# A helical minibinder against a Limnothrix DUF3349 domain-containing protein

The starting design was an 87-residue minibinder that lay against its target, a DUF3349 domain-containing protein from Limnothrix, with its second and third helices. All structures and binding changes described here were computed, not measured.

Target sequence: MLLPPAIRDYVKAQFPIEQQETVLGILVNYPQDPAATAHTEQVLMAALTLAGGNLGQLKAYVEVAIEDEAELLGWAAAEGMHP

Starting binder: MEEERQSERSEREFPLYQYLIKILEKKIEKVEEALKKKRGSRRERRRLRIFIEMLESLAEDARRGGASPEEVMRRAERIERRFKRRR

The two are predicted to dock like this:
């Protein structure tokens, strides 16, 4: 599945170039519902924003999202990261 | 102005990074101890393991100088709030 431009642009802007393929690979492999693409984009953007350009943090936030997307979205909202 | 012969670019910040890394390592040890004692649900144990992963990643970033000491501190505080608020 191709990632939306907003996500690809964020990764290009915030992660070191040597990590960008790894980051995109993590996001492409995220469990997705084709009928809920906008929701999935919101969740992935929240994880990226919370991670702040740190690959290890991104991995951990993606693990949180896989278990409970609402919790991750709540954390992002608490930081003023309204998708 | 004494630093021309030294690796002075990070020397003032190096003790602060070492202090923050020690704090993070102590927090990791406390969570690992809690994980060993916890006989609760798989979800609770997985949550503690994720907490450890976040702290380890932050300590690694501090060792590499990837974020300022203030940023490392802010992220550590946010991580603790997120994981310590759940019951």
């Amino acid at each position: 599945m191709l990632l939306p431009p907003a996500i690809r642009d964020y990764v290009k802007a915030q992660f070191p170039i040597e990590q960008q393929e790894t980051v995109l690979g993590i996001l492409v492999n995220y469990p997705q519902d084709p009928a809920a693409t906008a929701h999935t984009e919101q969740v992935l953007m929240a994880a990226l924003t919370l991670a702040g350009g740190n690959l290890g943090q991104l991995k951990a936030y993606v693990e949180v999202a896989i278990e409970d997307e609402a919790e991750l979205l709540g954390w992002a909202a608490a930081e003023g990261m309204h998708p | 102005m004494e630093e021309e012969r030294q690796s002075e670019r990070s020397e003032r910040e190096f003790p602060l990074y070492q202090y923050l890394i020690k704090i993070l390592e102590k927090k990791i040890e406390k969570v690992e101890e809690a994980l060993k004692k916890k006989r609760g649900s798989r979800r609770e144990r997985r949550r503690l393991r994720i907490f450890i992963e976040m702290l380890e990643s932050l300590a690694e970033d501090a060792r590499r100088g990837g974020a300022s000491p203030e940023e490392v501190m802010r992220r550590a505080e946010r991580i603790e709030r997120r994981f310590k608020r759940r019951r």

On binder helix 2, Ile50 and Met54 covered the target's Ala60, Tyr61 and Val64, while Arg43, Arg46 and Arg47 faced an acidic stretch formed by the target's Glu67, Asp68 and Glu71. Helix 3 reached the target's Trp75 and Glu79. Substitutions always refer to the binder, and each mutant was built on and compared with the best design so far, the reference.

## The central patch and surrounding salt bridges

The first mutant combined M54E and L58V. Met54 had packed on target Ala60 and Tyr61 and made a backbone hydrogen bond to Gln57, which binder Leu58 only grazed. The predicted complex was less stable than the reference. No reliable pose emerged. Burying a carboxylate on a nonpolar patch was a plausible cost, though the substitutions were not separated.

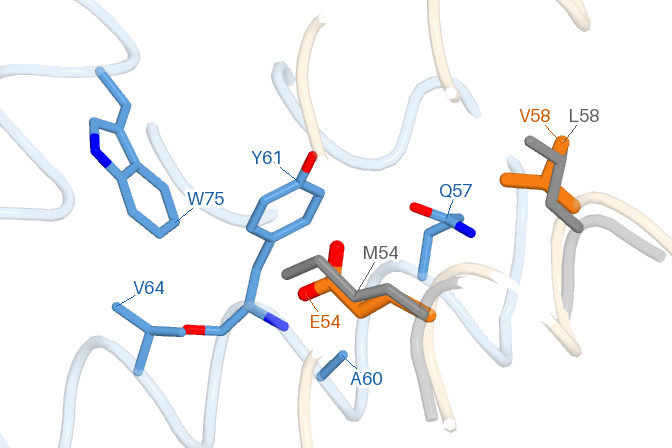
M54E and L58V overlaid on the earlier pose near target Gln57, Ala60 and Tyr61, with old side chains gray, new ones orange and target residues blue. These views use one predicted model apiece and draw its polar contacts as dashes; the discussion ignores those that don't recur across predictions.

R43N replaced an arginine that formed salt bridges with target Glu67 and Asp68. Predicted binding was diminished, and the docking became uncertain. Asparagine, short and neutral, presumably could not replace those bridges.

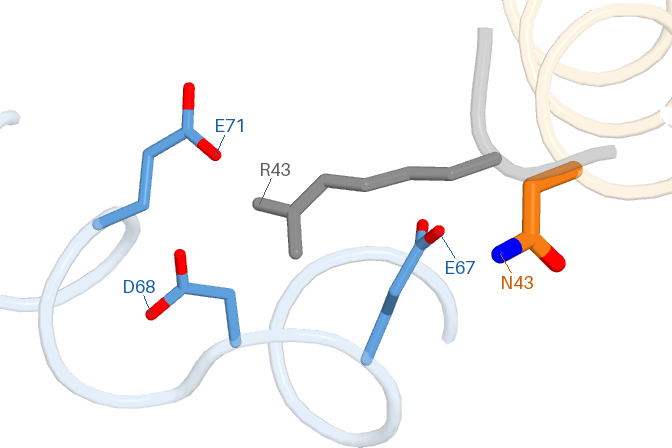
R43N near target Glu67, Asp68 and Glu71.

R43G removed the same bridging side chain entirely. Predicted affinity was reduced, again without a dependable pose. Besides losing the charge, glycine may have loosened the helix.

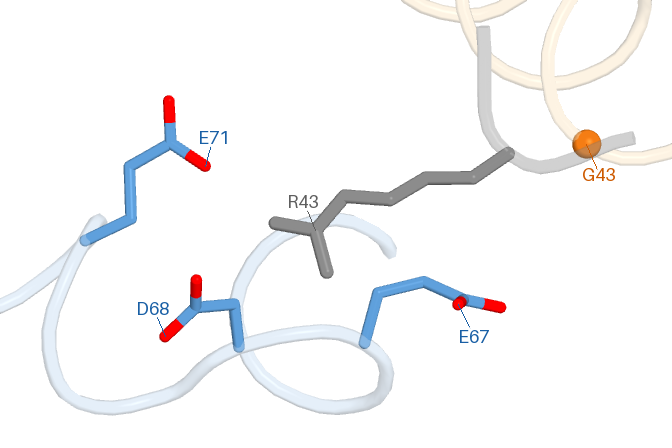
R43G near target Glu67, Asp68 and Glu71.

R78F and F83V changed an arginine paired with target Glu79 and a phenylalanine resting on target Trp75. This mutant was predicted to bind less tightly. Its placement was unresolved, and either the missing charge or the missing ring could have been responsible.

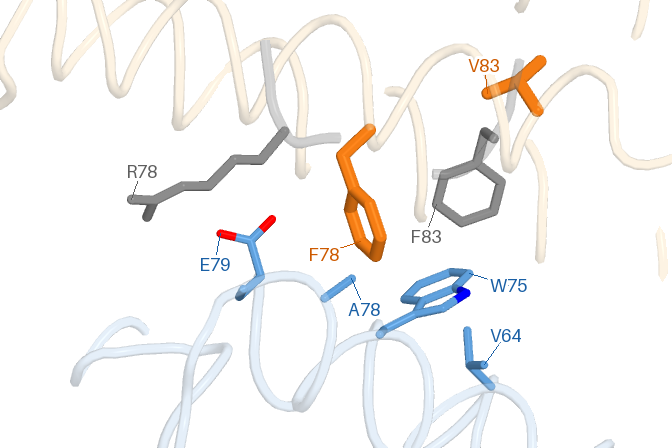
R78F and F83V near target Val64, Trp75 and Glu79.

## Helix 2 and its neighbours

E8R and I50L came next. Glu8 had no lasting target contact, whereas Ile50 packed on target Ala60, Glu63 and Val64. The pair was predicted to enhance affinity and became the reference. Leu50 kept Ala60 and Glu63, while binder Arg47 picked up Val64 and a bridge to Glu67. Leucine may have fitted better, but Arg8, although out of contact, also made the binder more positive toward an acidic target.

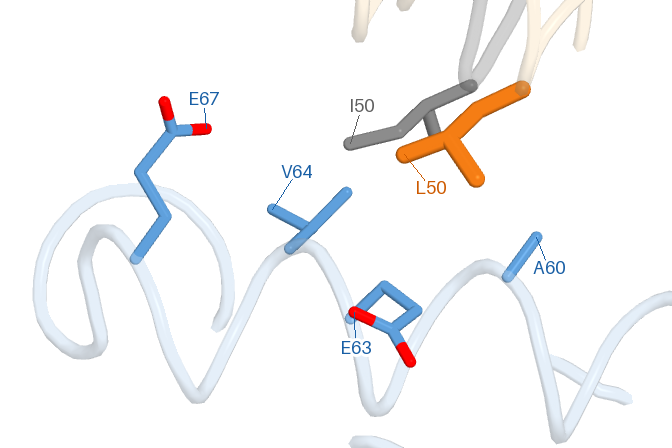
I50L near target Ala60, Glu63, Val64 and Glu67.

R46I and L50F altered the arginine bridging to target Glu67 and the leucine on target Ala60 and Glu63. Together they were computed to be strongly unfavorable. No convincing pose remained, perhaps because a salt bridge disappeared while a bulky ring crowded the target helix.

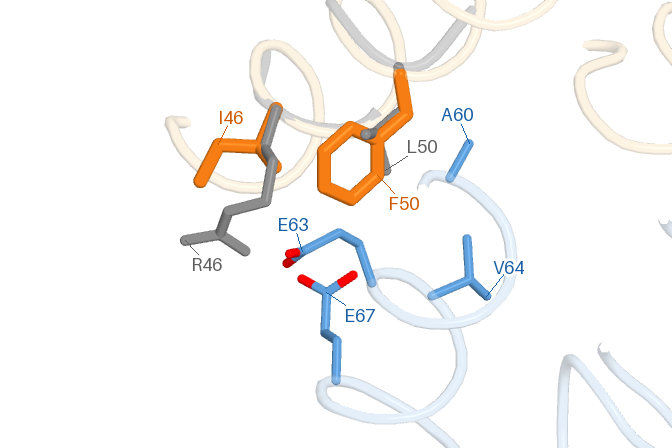
R46I and L50F overlaid on the earlier pose near target Ala60, Glu63, Val64 and Glu67.

L58M replaced the leucine that brushed target Gln57. The modelled complex was less stable. Methionine made equally little contact, and binder Arg47 lost its packing on target Val64. The local contacts offered no clear explanation.

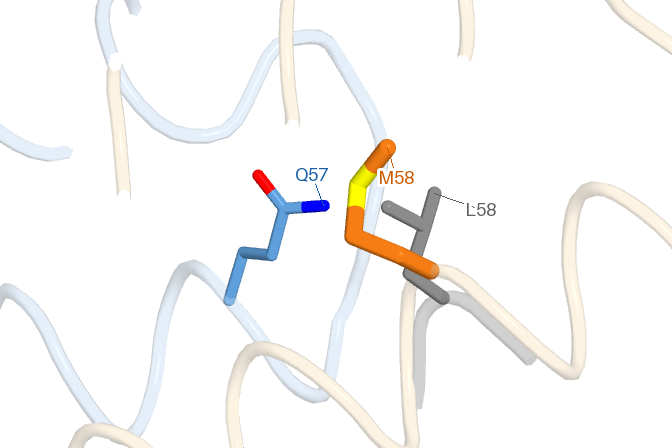
L58M beside target Gln57.

D61N and I79F changed an aspartate hydrogen-bonded to target Asn54 and an isoleucine at the margin of target Gln57. Predicted binding was sharply diminished, with no trustworthy pose. The larger ring may have crowded the interface, or the neutral amide may have been a poorer partner for Asn54.

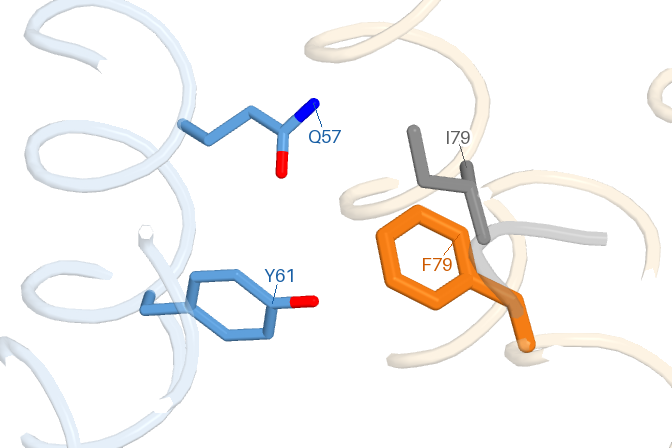
I79F near target Gln57 and Tyr61.

M54T shortened the methionine lying across target Gln57, Ala60 and Tyr61. Predicted affinity fell steeply, and no pose could be assigned with confidence. Threonine probably lacked the reach and nonpolar surface to cover this patch.

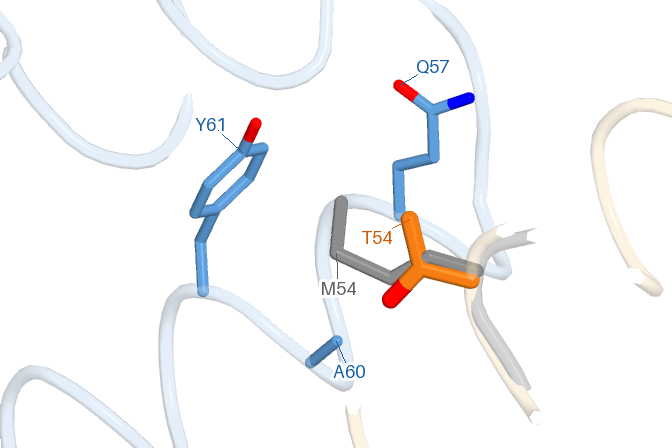
M54T overlaid on the earlier pose near target Gln57, Ala60 and Tyr61.

R47Q neutralized the arginine that packed on target Val64 and bridged to Glu67 and Glu71. The mutant was predicted to bind far less tightly. Its docking was unsettled, suggesting that both the length and the charge of arginine suited this boundary between nonpolar and acidic surfaces.

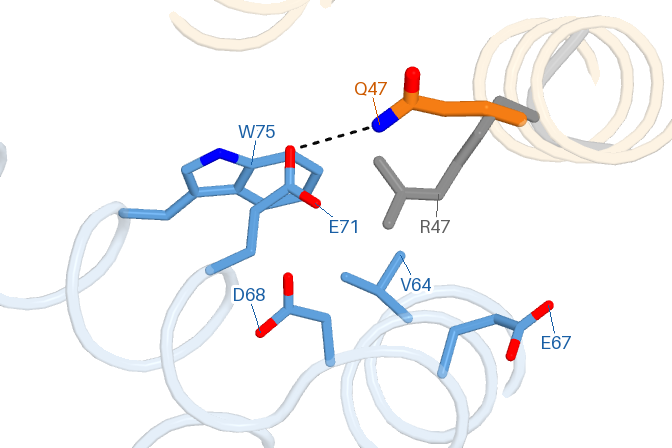
R47Q near target Val64, Glu67 and Glu71.

D61F replaced the aspartate hydrogen-bonded to target Asn54. It was predicted to reduce affinity. Phe61 packed on Asn54, but binder Ser57 lost its own hydrogen bond there, and binder Arg47 lost target Val64 and Glu67. Packing apparently made a poor exchange for polar bonding at this loop.

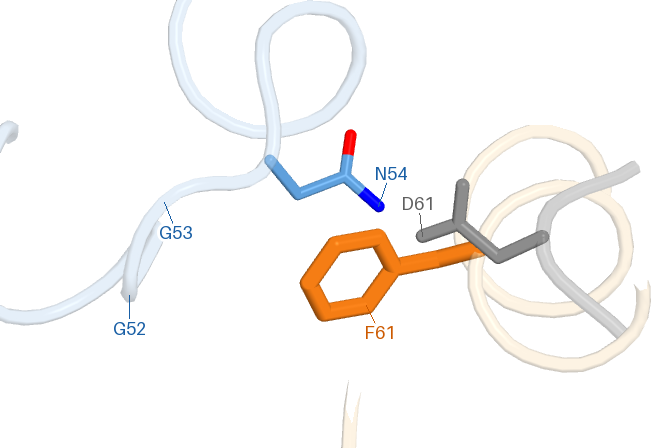
D61F near target Gly52, Gly53 and Asn54.

R43E and M54F changed the arginine paired with target Glu67 and Asp68 and the methionine on target Gln57, Ala60 and Tyr61. The combination was roughly neutral for predicted binding and was not kept. Glu43 made no lasting contact, while Phe54 extended its packing to target Val64 and Trp75. Given the earlier results at position 43, the ring may have offset the lost bridges, but it was never tested alone.

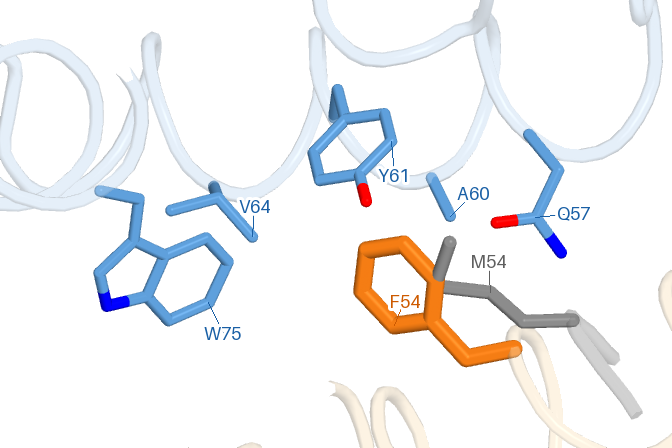
M54F near target Gln57, Ala60, Tyr61, Val64 and Trp75.

## Around target Tyr61, Trp75 and Glu79

R82H replaced an arginine that hydrogen-bonded to target Tyr61, packed on Trp75 and bridged to Glu79. The modelled complex was more stable, making this the reference. His82 kept the hydrogen bond and packed on all three residues, while binder Arg75 and Arg78 gained bonds to the target backbone at Ala51 and Leu50, respectively. The compact ring possibly let helix 3 settle closer.

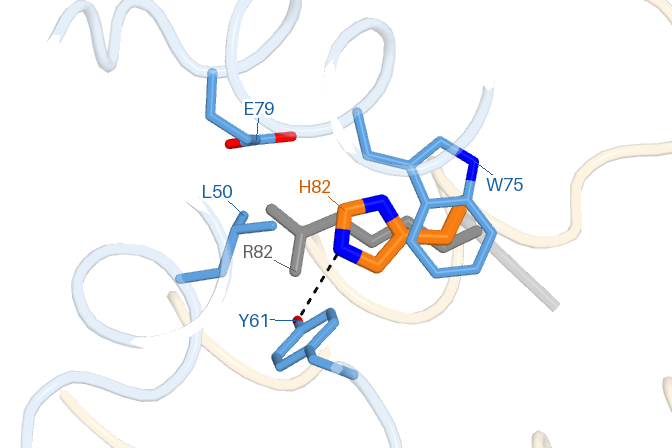
R82H near target Leu50, Tyr61, Trp75 and Glu79.

M54Y changed the methionine that now touched target Ala60, Tyr61 and Trp75. Predicted binding was greatly diminished, and no credible pose was found. Since phenylalanine had been accommodated, burial of the hydroxyl was a likely problem, although the surrounding sequence also differed.

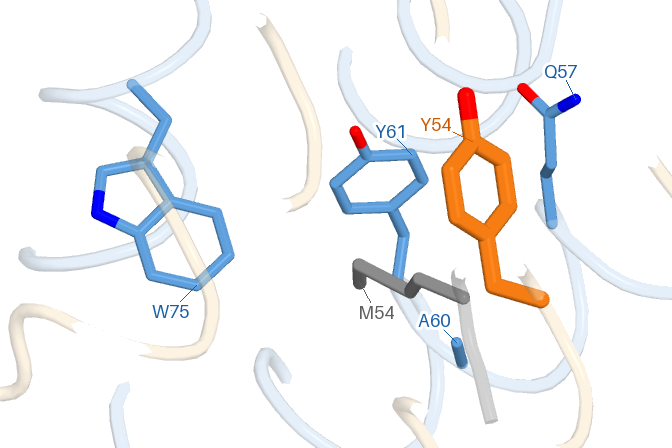
M54Y near target Gln57, Ala60, Tyr61 and Trp75.

R81Q removed a charge that, in this reference, paired with target Glu79. Predicted affinity was reduced. Gln81 made no persistent contact, so the lost salt bridge was the simplest explanation.

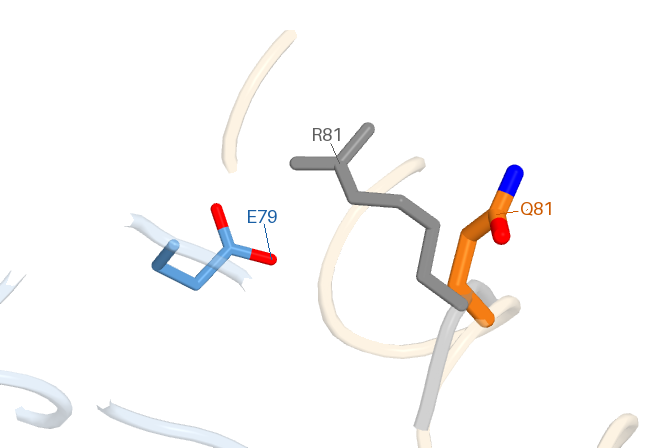
R81Q beside target Glu79.

R78K exchanged the arginine that bonded to the backbone of target Leu50 and both packed on and bridged to Glu79. The mutant was predicted to bind about as tightly, and arginine stayed. Lysine preserved the backbone bond and packing without the bridge, suggesting that this particular bridge was dispensable.

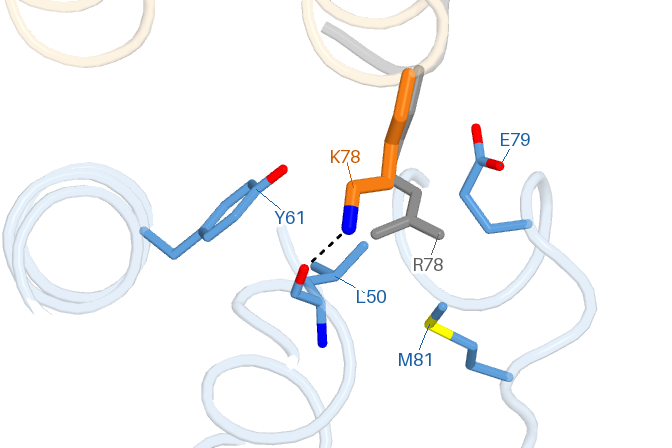
R78K near target Leu50 and Glu79.

## Near target Gly52 and Gln57

K26R and I79A changed a lysine without steady target contact and the isoleucine skimming target Gln57. The pair was predicted to enhance affinity and was carried forward. Neither new residue held a target contact, but binder Arg43 gained a bridge to target Glu71, and Arg47 regained the Val64 and Glu67 contacts it had lost with R82H. A smaller residue at 79 may have eased the fit, though Arg26 could also have contributed.

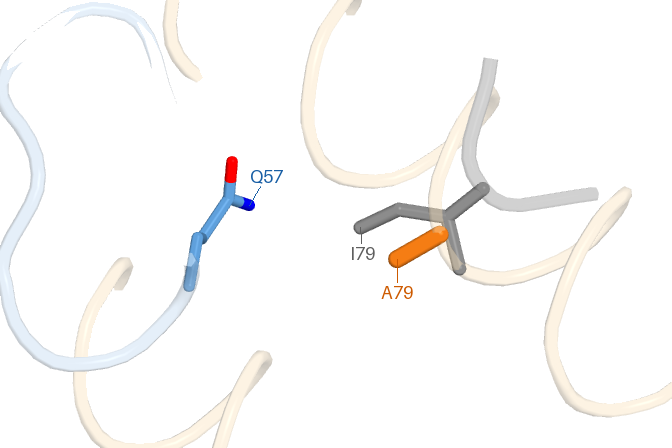
I79A beside target Gln57.

R75Y replaced an arginine that by then bonded to the backbone of target Gly52 and packed on Gly52 and Gln57. It was favorable for predicted binding and became the reference. Tyr75 retained the backbone bond and packed on target Asn54 and Gln57. A rigid ring with a hydrogen-bonding tip probably suited this uncharged loop better than a flexible cation.

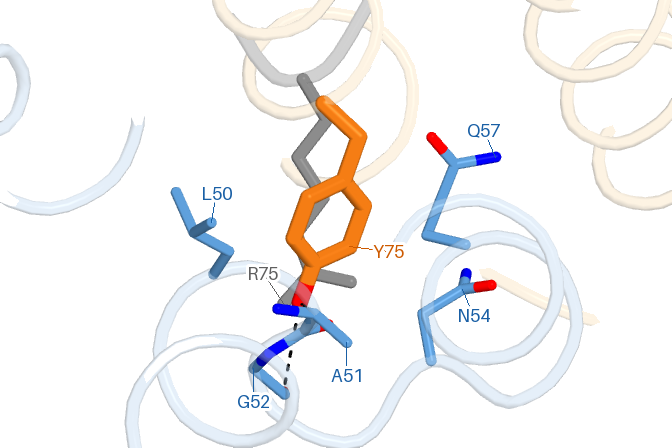
R75Y near target Gly52, Asn54 and Gln57.

E71R and A76F altered binder residues that both lacked steady target contacts. The modelled complex was more stable, and both were kept. Arg71 reached the backbone of target Gly52, while Phe76 stayed out of contact. Binder His82 traded target Tyr61 for a hydrogen bond to Glu79, and Phe83 packed on Tyr61. The new backbone bond, added positive charge or internal packing by Phe76 could each have helped.

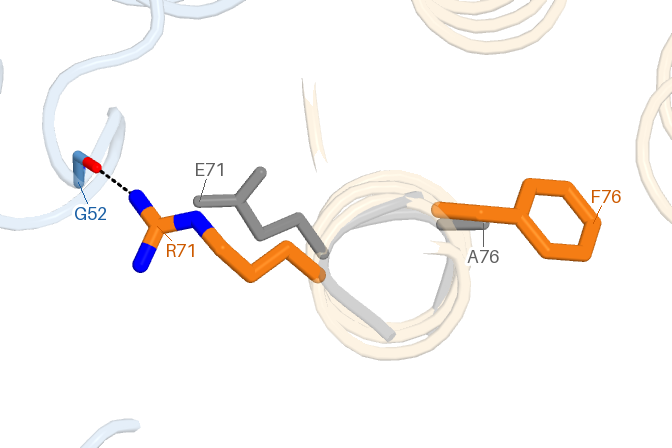
E71R and A76F with target Gly52.

## What the target wants from a binder

That last mutant was the best overall, carrying E8R, K26R, I50L, E71R, R75Y, A76F, I79A and R82H. It had a confidently modelled interface and was predicted to bind far better than the start.

Final binder: MEEERQSRRSEREFPLYQYLIKILERKIEKVEEALKKKRGSRRERRRLRLFIEMLESLAEDARRGGASPERVMRYFERAERHFKRRR

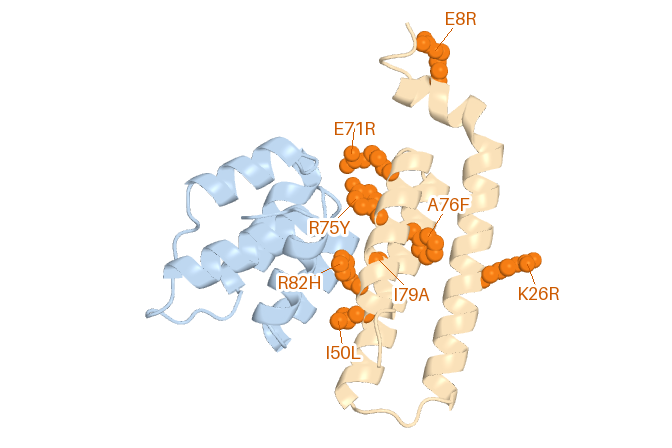
The final complex, with the target pale blue, the binder pale orange and side chains differing from the start as orange spheres.

The predictions favored a nonpolar centre, with binder Leu50, Met54 and Phe83 covering target Ala60, Tyr61 and Val64. Position 54 suited methionine and perhaps phenylalanine, while threonine and tyrosine fared very poorly.

Around that centre, they favored arginines facing the target's acidic residues: at binder 47 especially, at 43, probably at 46, and at 81 beside target Glu79. Position 78 accepted arginine or lysine, and histidine outperformed arginine at 82. The target's Gly52 to Asn54 loop was best met by hydrogen-bonding side chains, namely Asp61, Tyr75 and possibly Arg71.

The models argued against neutralizing positions 43, 47 or 81, and against methionine at 58 or phenylalanine at 61. Bulky rings at 50 and 79 also looked risky, although both were tested only alongside another substitution.